Engineer: How does a nanobody hold on to a site that mixes aromatic residues and cysteines with loops carrying both positive and negative charges? The target is a CENP-V/GFA domain-containing protein from Sordariales, possibly just one domain of it.

Target sequence: MTPTLSCHCGRVTLTLPSLPPYINECHCTVCYKYGVLWGYFPRRDVDIKMSDGATLQKYVRTDEGSDGDISFNRCSHCGCIVCWFGETVPKGGFDGPEKMGVNCRMAAEGTLDGVELRVSRQPPKRS

Starting nanobody: DVQLQASGGGSVQAGGSLRLSCVASQNVFDEYVFGWYRQVPGSQRERVALIFQGYTKYAGSVEGRFTISRDNAKNSIYLQMNNLKPEDSAVYYCRASDVGPYWGQGTQVTVSS

Computed backbone of the complex, before any changes:
Amino acid sequence: MTPTLSCHCGRVTLTLPSLPPYINECHCTVCYKYGVLWGYFPRRDVDIKMSDGATLQKYVRTDEGSDGDISFNRCSHCGCIVCWFGETVPKGGFDGPEKMGVNCRMAAEGTLDGVELRVSRQPPKRS
Amino acid sequence: DVQLQASGGGSVQAGGSLRLSCVASQNVFDEYVFGWYRQVPGSQRERVALIFQGYTKYAGSVEGRFTISRDNAKNSIYLQMNNLKPEDSAVYYCRASDVGPYWGQGTQVTVSS
């Protein structure tokens, strides 16, 4: 069976083509505050379904050297951060990266057993 | 943590060619989006080319003239720049990204008329 992720309310589900090769616990400023665990895939390989009027609400990333190339996406009903994917960058005018991140905290217990956990980046300095 | 080292910049006449190289500190080319960006003083960096696994994308202004590629054995990506124009003059940066970027140092490309 293909792995499935779901927000808390169930209105946003992601179907993955496989287990991710690893899970990334990123400690950059946004990811640290979100508490997310990223699995990475080509965007075209992940199926996203929304039900009961829910939508994905986005936060376009422009901090820490980012240029708006991706957005973080959350369920409009329960607020769970479910994924990030590429955005079109105005200058140059072409689509964002094919890569996306799926938030593996949305997986049911045991779904990702045995998948390698990596930790990346340092927490931001606090004044 | 990925460190990037870009090289291969220089001066050429319009119509000439250059090949930029970027060496990554780790063999992560299947895991990260790699790209070339360029910046003219006083402007924002602009995206020139991206590669993720087998997927490549180019800015319209360089499509057909520039080619991004990778060599996993050498832990490197390249930007082959053909038919260079004065408008291509800029500092070129290599970038690797997942949810956030890692930037390399710039390498200057100058194309004279």

Analyst: It has to cover the oily surfaces while giving nearby charges suitable partners. The structures and binding effects here all come from a model's assessment of the interface, and none is measured. Residues are numbered sequentially along each chain, without an antibody scheme. Each trial is compared with the reference, the best design up to that point.

Engineer: Would E31D/P101A hurt how the starting binder sticks?

Analyst: Yes, it's predicted to hurt. In CDR1, the shorter Asp31 gains a hydrogen bond to target Tyr22 but lacks the glutamate's salt bridge to target Arg118. In CDR3, Ala101 touches target Gly65 as proline does, while binder Asp98 loses its hold on target Asn24 and its packing against target Tyr40. The trial can't separate the mutations' effects.

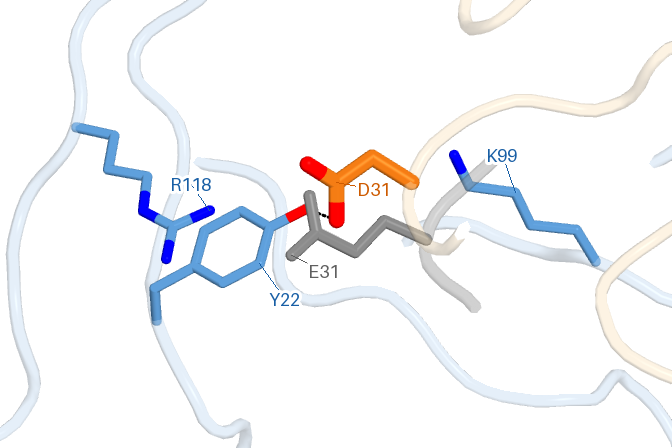
E31D beside target Tyr22, Lys99 and Arg118, with the old side chain gray, the new one orange and target residues blue. The close-ups each come from a single predicted structure, whose polar contacts are dashed; the text goes by what most predictions agree on, which may be fewer bonds.

Engineer: If E31K were built, would it beat the reference?

Analyst: Probably not; it's expected to fall far short. The model finds no convincing way to seat this variant. Binder Glu31 lies by target Lys99 and pairs with target Arg118, so lysine presumably turns attraction into repulsion.

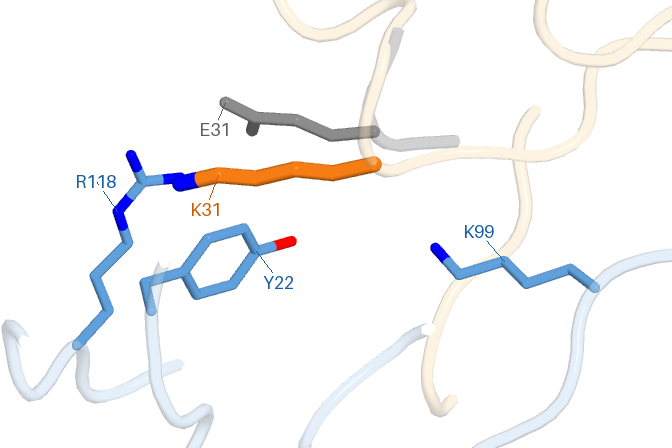
E31K laid onto the earlier design's pose, near target Tyr22, Lys99 and Arg118.

Engineer: Should S97Y count as a gain of binding?

Analyst: No, it's predicted to lose binding. Ser97 in CDR3 only grazes target Lys99, whereas tyrosine rests against target Ile70, Trp84 and Pro97. That extra contact doesn't explain the loss, though the ring may be awkward to accommodate.

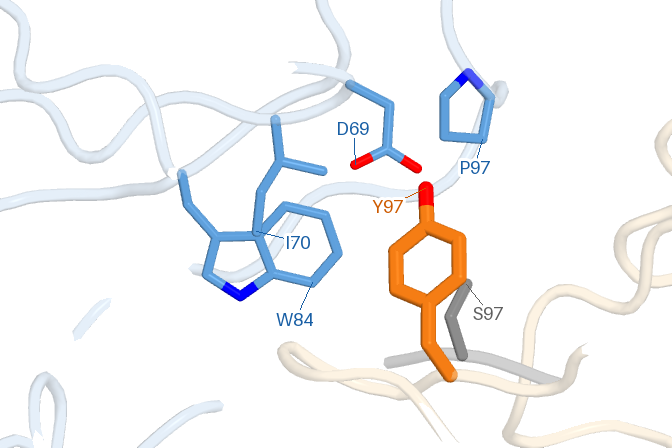
S97Y with target Asp69, Ile70, Trp84 and Pro97.

Engineer: Does R95H make the binder less effective?

Analyst: Yes, far less in the prediction. Arg95, at the base of CDR3, forms a salt bridge with target Asp69, and the histidine variant yields no reliable pose. Histidine is shorter and mostly uncharged, so it probably can't serve that acidic loop.

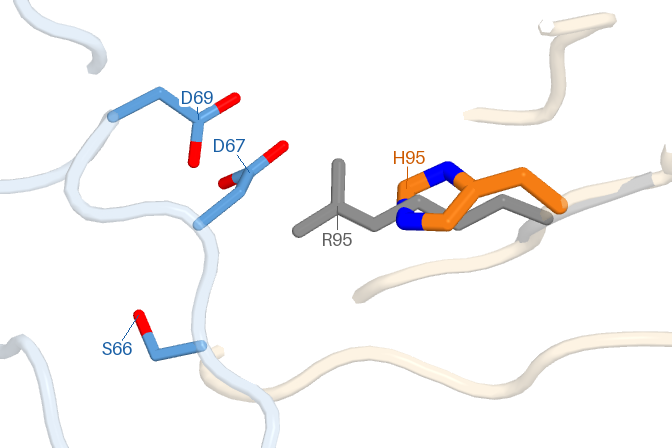
R95H near target Ser66, Asp67 and Asp69.

Engineer: How does P101D change affinity?

Analyst: It probably lowers it, by the model's estimate. Binder Pro101 sits against target Gly65; with aspartate the pose shifts, and the new residue merely brushes target Pro124 and Lys125. Binder Arg47 takes over the salt bridge to target Asp69 from Arg95. Proline may help by holding CDR3 in shape.

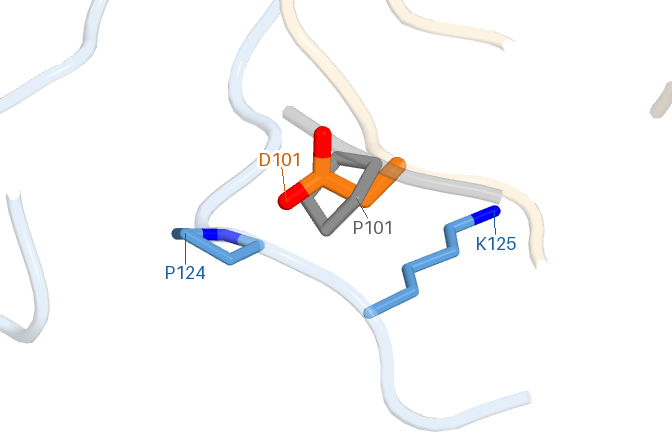
P101D near target Pro124 and Lys125, with the old binder laid onto the new pose.

Engineer: Does S97T weaken or strengthen the grip?

Analyst: It's predicted to weaken it greatly. Binder Thr97 only skims target Asp69 and Lys99, and binder Phe52 loses contact with target Pro42. Those small changes hardly account for such a drop. Since tyrosine also fares poorly, the position may need a small side chain.

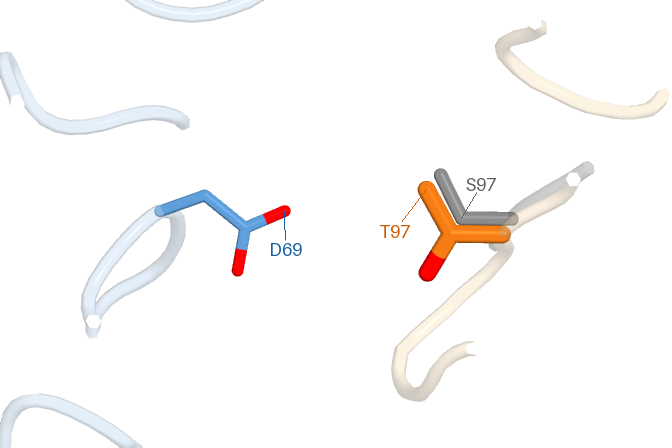
S97T beside target Asp69.

Engineer: Would G100Y hurt binding?

Analyst: No, the model says it should help. Gly100 in CDR3 offers a backbone hydrogen bond to target Arg121. Tyrosine instead lies against target Cys28, Glu64 and Arg121, while binder Tyr102 gives up its packing on that arginine. The ring plausibly covers surface that glycine leaves bare. This variant becomes the reference.

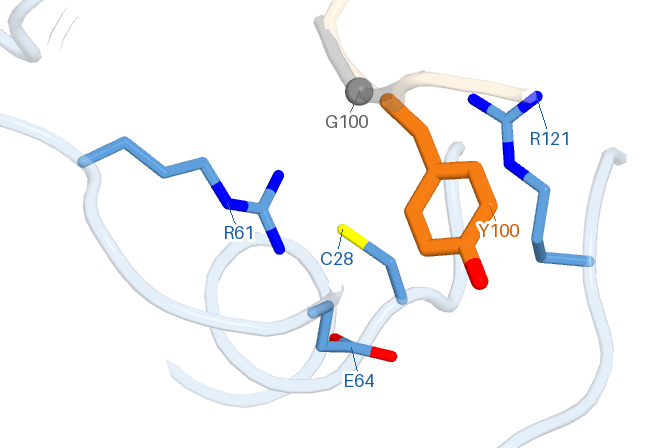
G100Y among target Cys28, Arg61, Glu64 and Arg121.

Engineer: Would Y55R/V99P outperform that reference?

Analyst: Probably not; it's predicted to fall well short. Val99 in CDR3 nestles among target Cys26, Cys31, Trp38, Phe72 and Trp84, with a backbone hydrogen bond to target Arg61. Proline loses that bond and touches only target Ile70 and Trp84. In CDR2, Arg55 lacks the tyrosine's contact with target Arg44. I suspect the poorly filled pocket, but either mutation could be responsible.

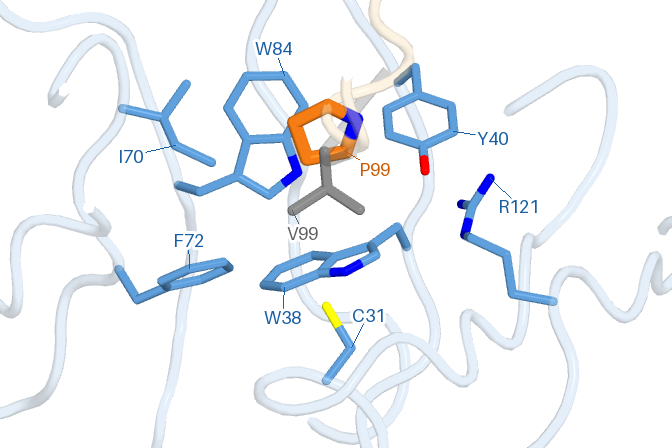
V99P with target Cys31, Trp38, Tyr40, Ile70, Phe72, Trp84 and Arg121.

Engineer: Is E31D/T56I a gain-of-binding variant?

Analyst: Yes, it's predicted to gain binding. Binder Asp31 trades the salt bridge to target Arg118 for one to target Lys99 and hydrogen-bonds to target Tyr22. Position 56 in CDR2 makes no lasting target contact with either side chain. E31D also appears in an earlier losing pair, so context seems to matter, and neither mutation can take sole credit. Both join G100Y in the reference.

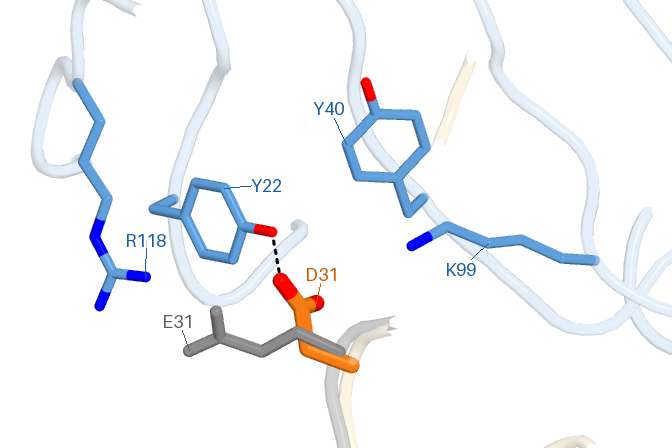
E31D with target Tyr22, Tyr40, Lys99 and Arg118.

Engineer: Does F29L leave the binder less effective?

Analyst: No, it's modelled as about equally effective. Neither phenylalanine nor leucine at this CDR1 position holds on to the target here. Binder Asp31 loses its hydrogen bond to target Tyr22 and salt bridge to target Lys99, at little apparent cost. The reference keeps Phe29.

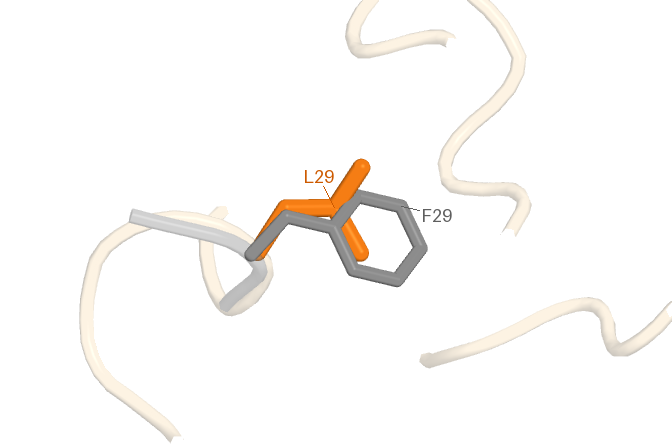
F29L, with no target residue close enough to draw.

Engineer: What does V33I/D98K do to affinity?

Analyst: It's expected to lower it sharply. Ile33 in CDR1 keeps valine's contacts with target Pro97 and Lys99. Binder Lys98 still touches target Tyr40, but lacks the aspartate's hydrogen bond to target Asn24 and salt bridge to target Arg121. Reversing the charge near that arginine is the likelier cause, though it isn't isolated.

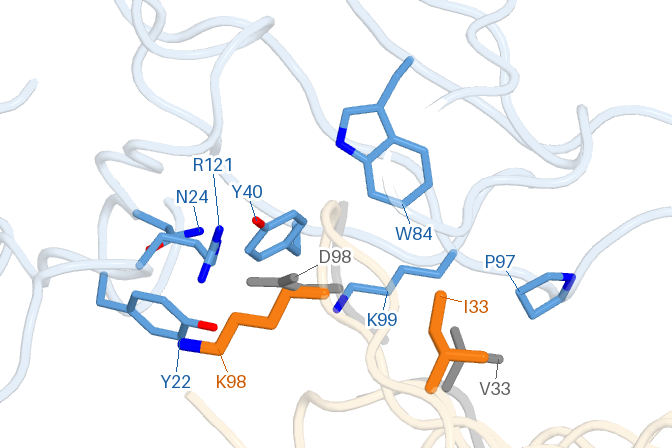
D98K and V33I with target Tyr22, Asn24, Tyr40, Trp84, Pro97, Lys99 and Arg121.

Engineer: Does L50Q loosen or tighten the grip?

Analyst: It tightens it in the prediction. Gln50 in CDR2 keeps leucine's contacts with target Phe94 and Pro97, dropping Gly96. The gains lie elsewhere: binder Tyr37 hydrogen-bonds to target Asp67, binder Arg47 reaches that residue's backbone while leaving target Val89 and Asp95, and binder Arg95 pairs with Asp67 too. The polar glutamine may let this acidic loop settle closer. L50Q enters the reference.

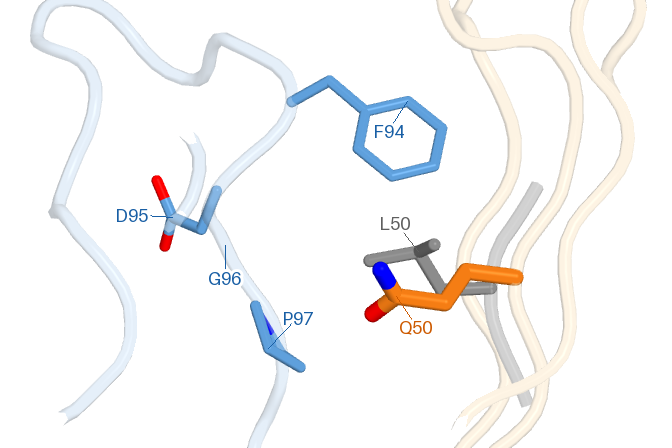
L50Q beside target Phe94, Asp95, Gly96 and Pro97.

Engineer: Would R95A hurt how it sticks?

Analyst: Yes, it's predicted to hurt badly. Binder Arg95 now pairs with target Asp67 and Asp69, and alanine reaches neither. Binder Tyr37 and Arg47 also lose interactions with target Asp67, suggesting that Arg95 holds the loop in place for its neighbors.

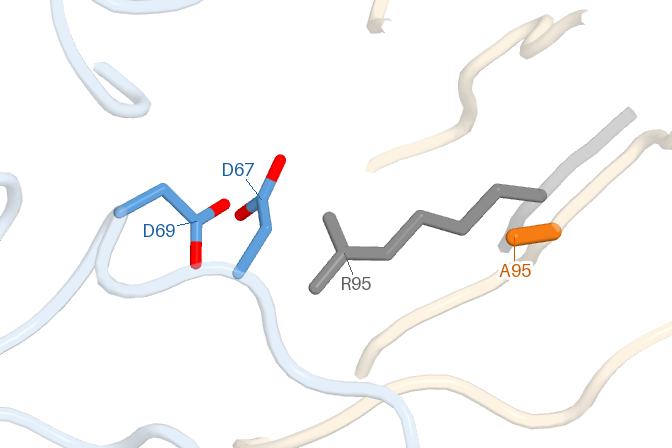
R95A near target Asp67 and Asp69.

Engineer: Assuming V33D/Y55L were made, would it beat the reference?

Analyst: Probably not; the model puts it far behind. Binder Asp33 retains target Lys99 but loses Pro97, a nonpolar surface better suited to valine. Binder Leu55 touches target Pro42, Arg44 and Glu98, but can't make tyrosine's hydrogen bond to Arg44. Bonds from binder Tyr37 and Arg47 to target Asp67 disappear too. Either mutation could contribute.

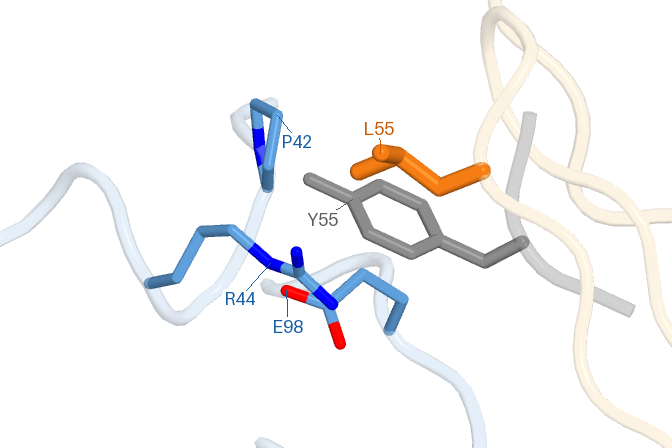
Y55L with target Pro42, Arg44 and Glu98.

Engineer: Should D98N be considered a gain of binding?

Analyst: No, the prediction is a loss. Binder Asn98 stays against target Tyr40 and hydrogen-bonds to target Lys99, but gives up the aspartate's hydrogen bonds to target Asn24 and Tyr40 and its salt bridge to target Arg121. The side chains are similar in size, which points to the negative charge as important.

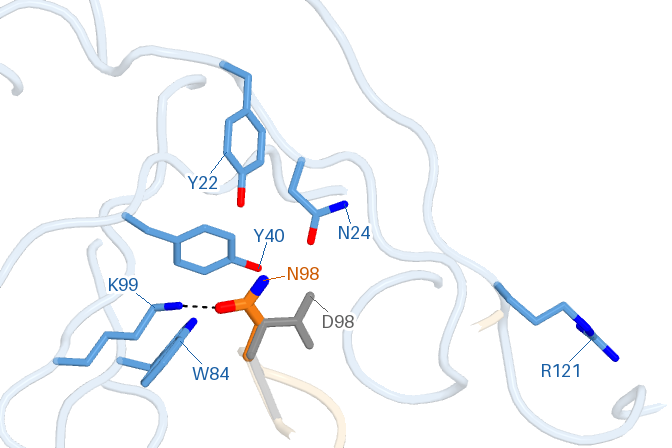
D98N among target Tyr22, Asn24, Tyr40, Trp84, Lys99 and Arg121.

Engineer: Does D31R render the binder less effective?

Analyst: Yes, less effective as modelled. Binder Arg31 keeps packing against target Tyr22 and bonding through its backbone to target Lys99, but loses the Tyr22 hydrogen bond and Lys99 salt bridge. It also brings positive charge near target Arg118, so repulsion is plausible, as with lysine.

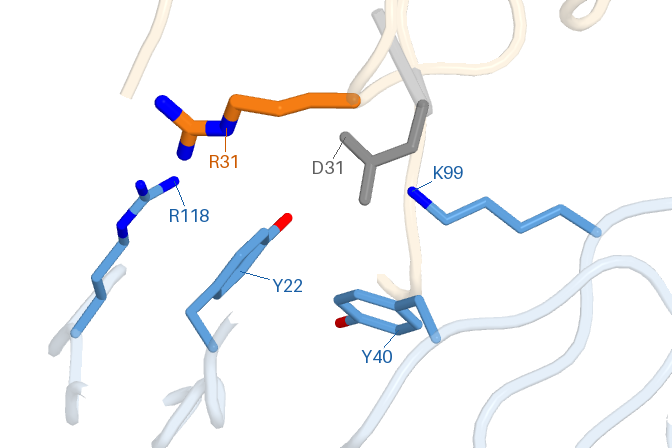
D31R with target Tyr22, Tyr40, Lys99 and Arg118.

Engineer: How does F52D/R95N affect affinity?

Analyst: The model expects a large drop. Phe52 in CDR2 spreads across target Pro42, Glu98 and Lys99; aspartate instead touches target Pro97 and bonds to the Glu98 backbone. Binder Asn95 has no stable target contact in place of arginine's salt bridges. Other changes at 95 are enough for a drop this large, so the cost of F52D is unclear.

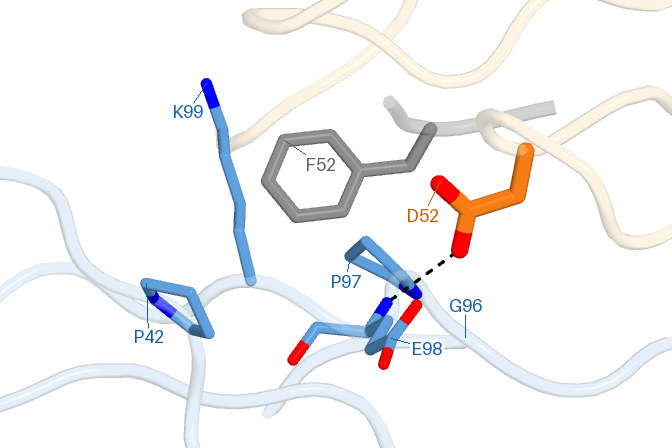
F52D with target Pro42, Gly96, Pro97, Glu98 and Lys99.

Engineer: Does R95E weaken or strengthen the hold?

Analyst: It's predicted to weaken it severely. Binder Glu95 can't pair with target Asp67 or Asp69, and binder Tyr37 and Arg47 again lose interactions with Asp67. Neutral replacements also fare very poorly, so the missing positive charge may be enough, even without repulsion.

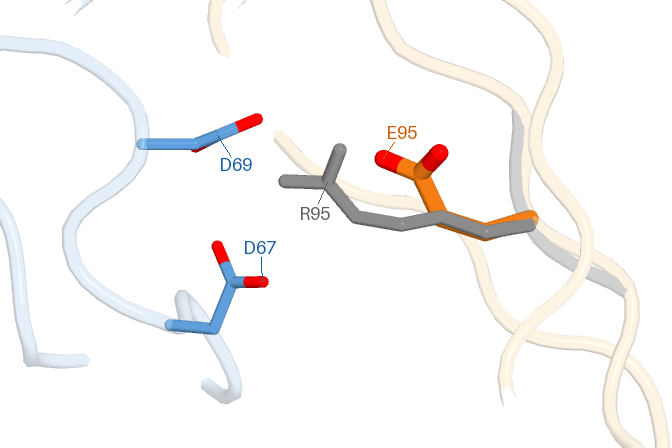
R95E near target Asp67 and Asp69.

Engineer: Would F29P/D98N hurt binding?

Analyst: Yes, it's predicted to hurt. In the current reference, binder Phe29 leans on target Arg118; proline only grazes that residue and target Tyr22. Binder Asn98 keeps the hydrogen bond to target Asn24 but loses the one to target Tyr40, along with the salt bridge to target Arg121. D98N alone is also unfavorable, so proline's share is uncertain.

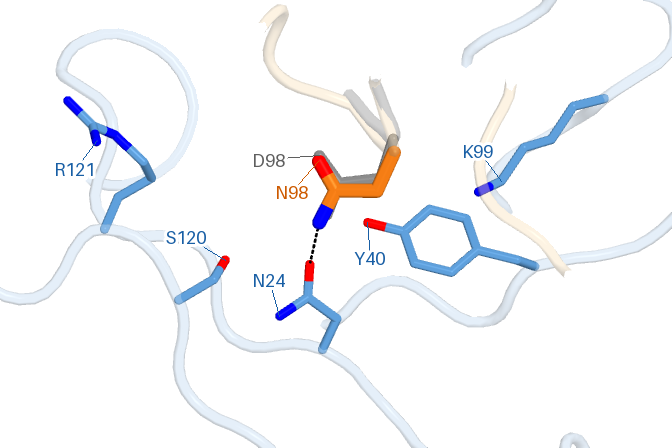
D98N with target Asn24, Tyr40, Lys99, Ser120 and Arg121.

Engineer: Which design comes out best overall?

Analyst: The one carrying E31D/L50Q/T56I/G100Y. It's predicted to bind far better than the start, and the model is confident in its interface.

Final sequence: DVQLQASGGGSVQAGGSLRLSCVASQNVFDDYVFGWYRQVPGSQRERVAQIFQGYIKYAGSVEGRFTISRDNAKNSIYLQMNNLKPEDSAVYYCRASDVYPYWGQGTQVTVSS

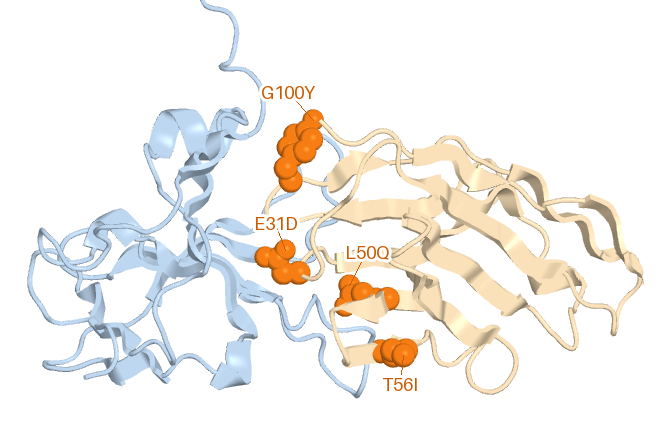
The whole final complex, with the target pale blue, the binder pale orange and side chains that differ from the start as orange spheres.

Engineer: So what does this target want from a binder?

Analyst: The predictions favor matched charges around a hydrophobic CDR3 contact. Binder position 95 calls for arginine facing target Asp67 and Asp69, supported by framework Tyr37 and Arg47. Binder position 98 favors aspartate near target Arg121, and 31 an acidic residue near target Lys99 and Arg118. Binder Val99 fills the cysteine and aromatic pocket, with tyrosine favored at 100 and proline at 101.

On the binder's other flank, glutamine is preferred to leucine at 50. Val33, Phe52 and Tyr55 cover the target around Pro42, Arg44 and Pro97 to Lys99, though they, like Val99, are changed only in pairs, so their individual value is less certain. The predictions argue against replacing binder Arg95, enlarging Ser97, removing the charge at 98, placing a positive charge at 31 or putting aspartate at 101.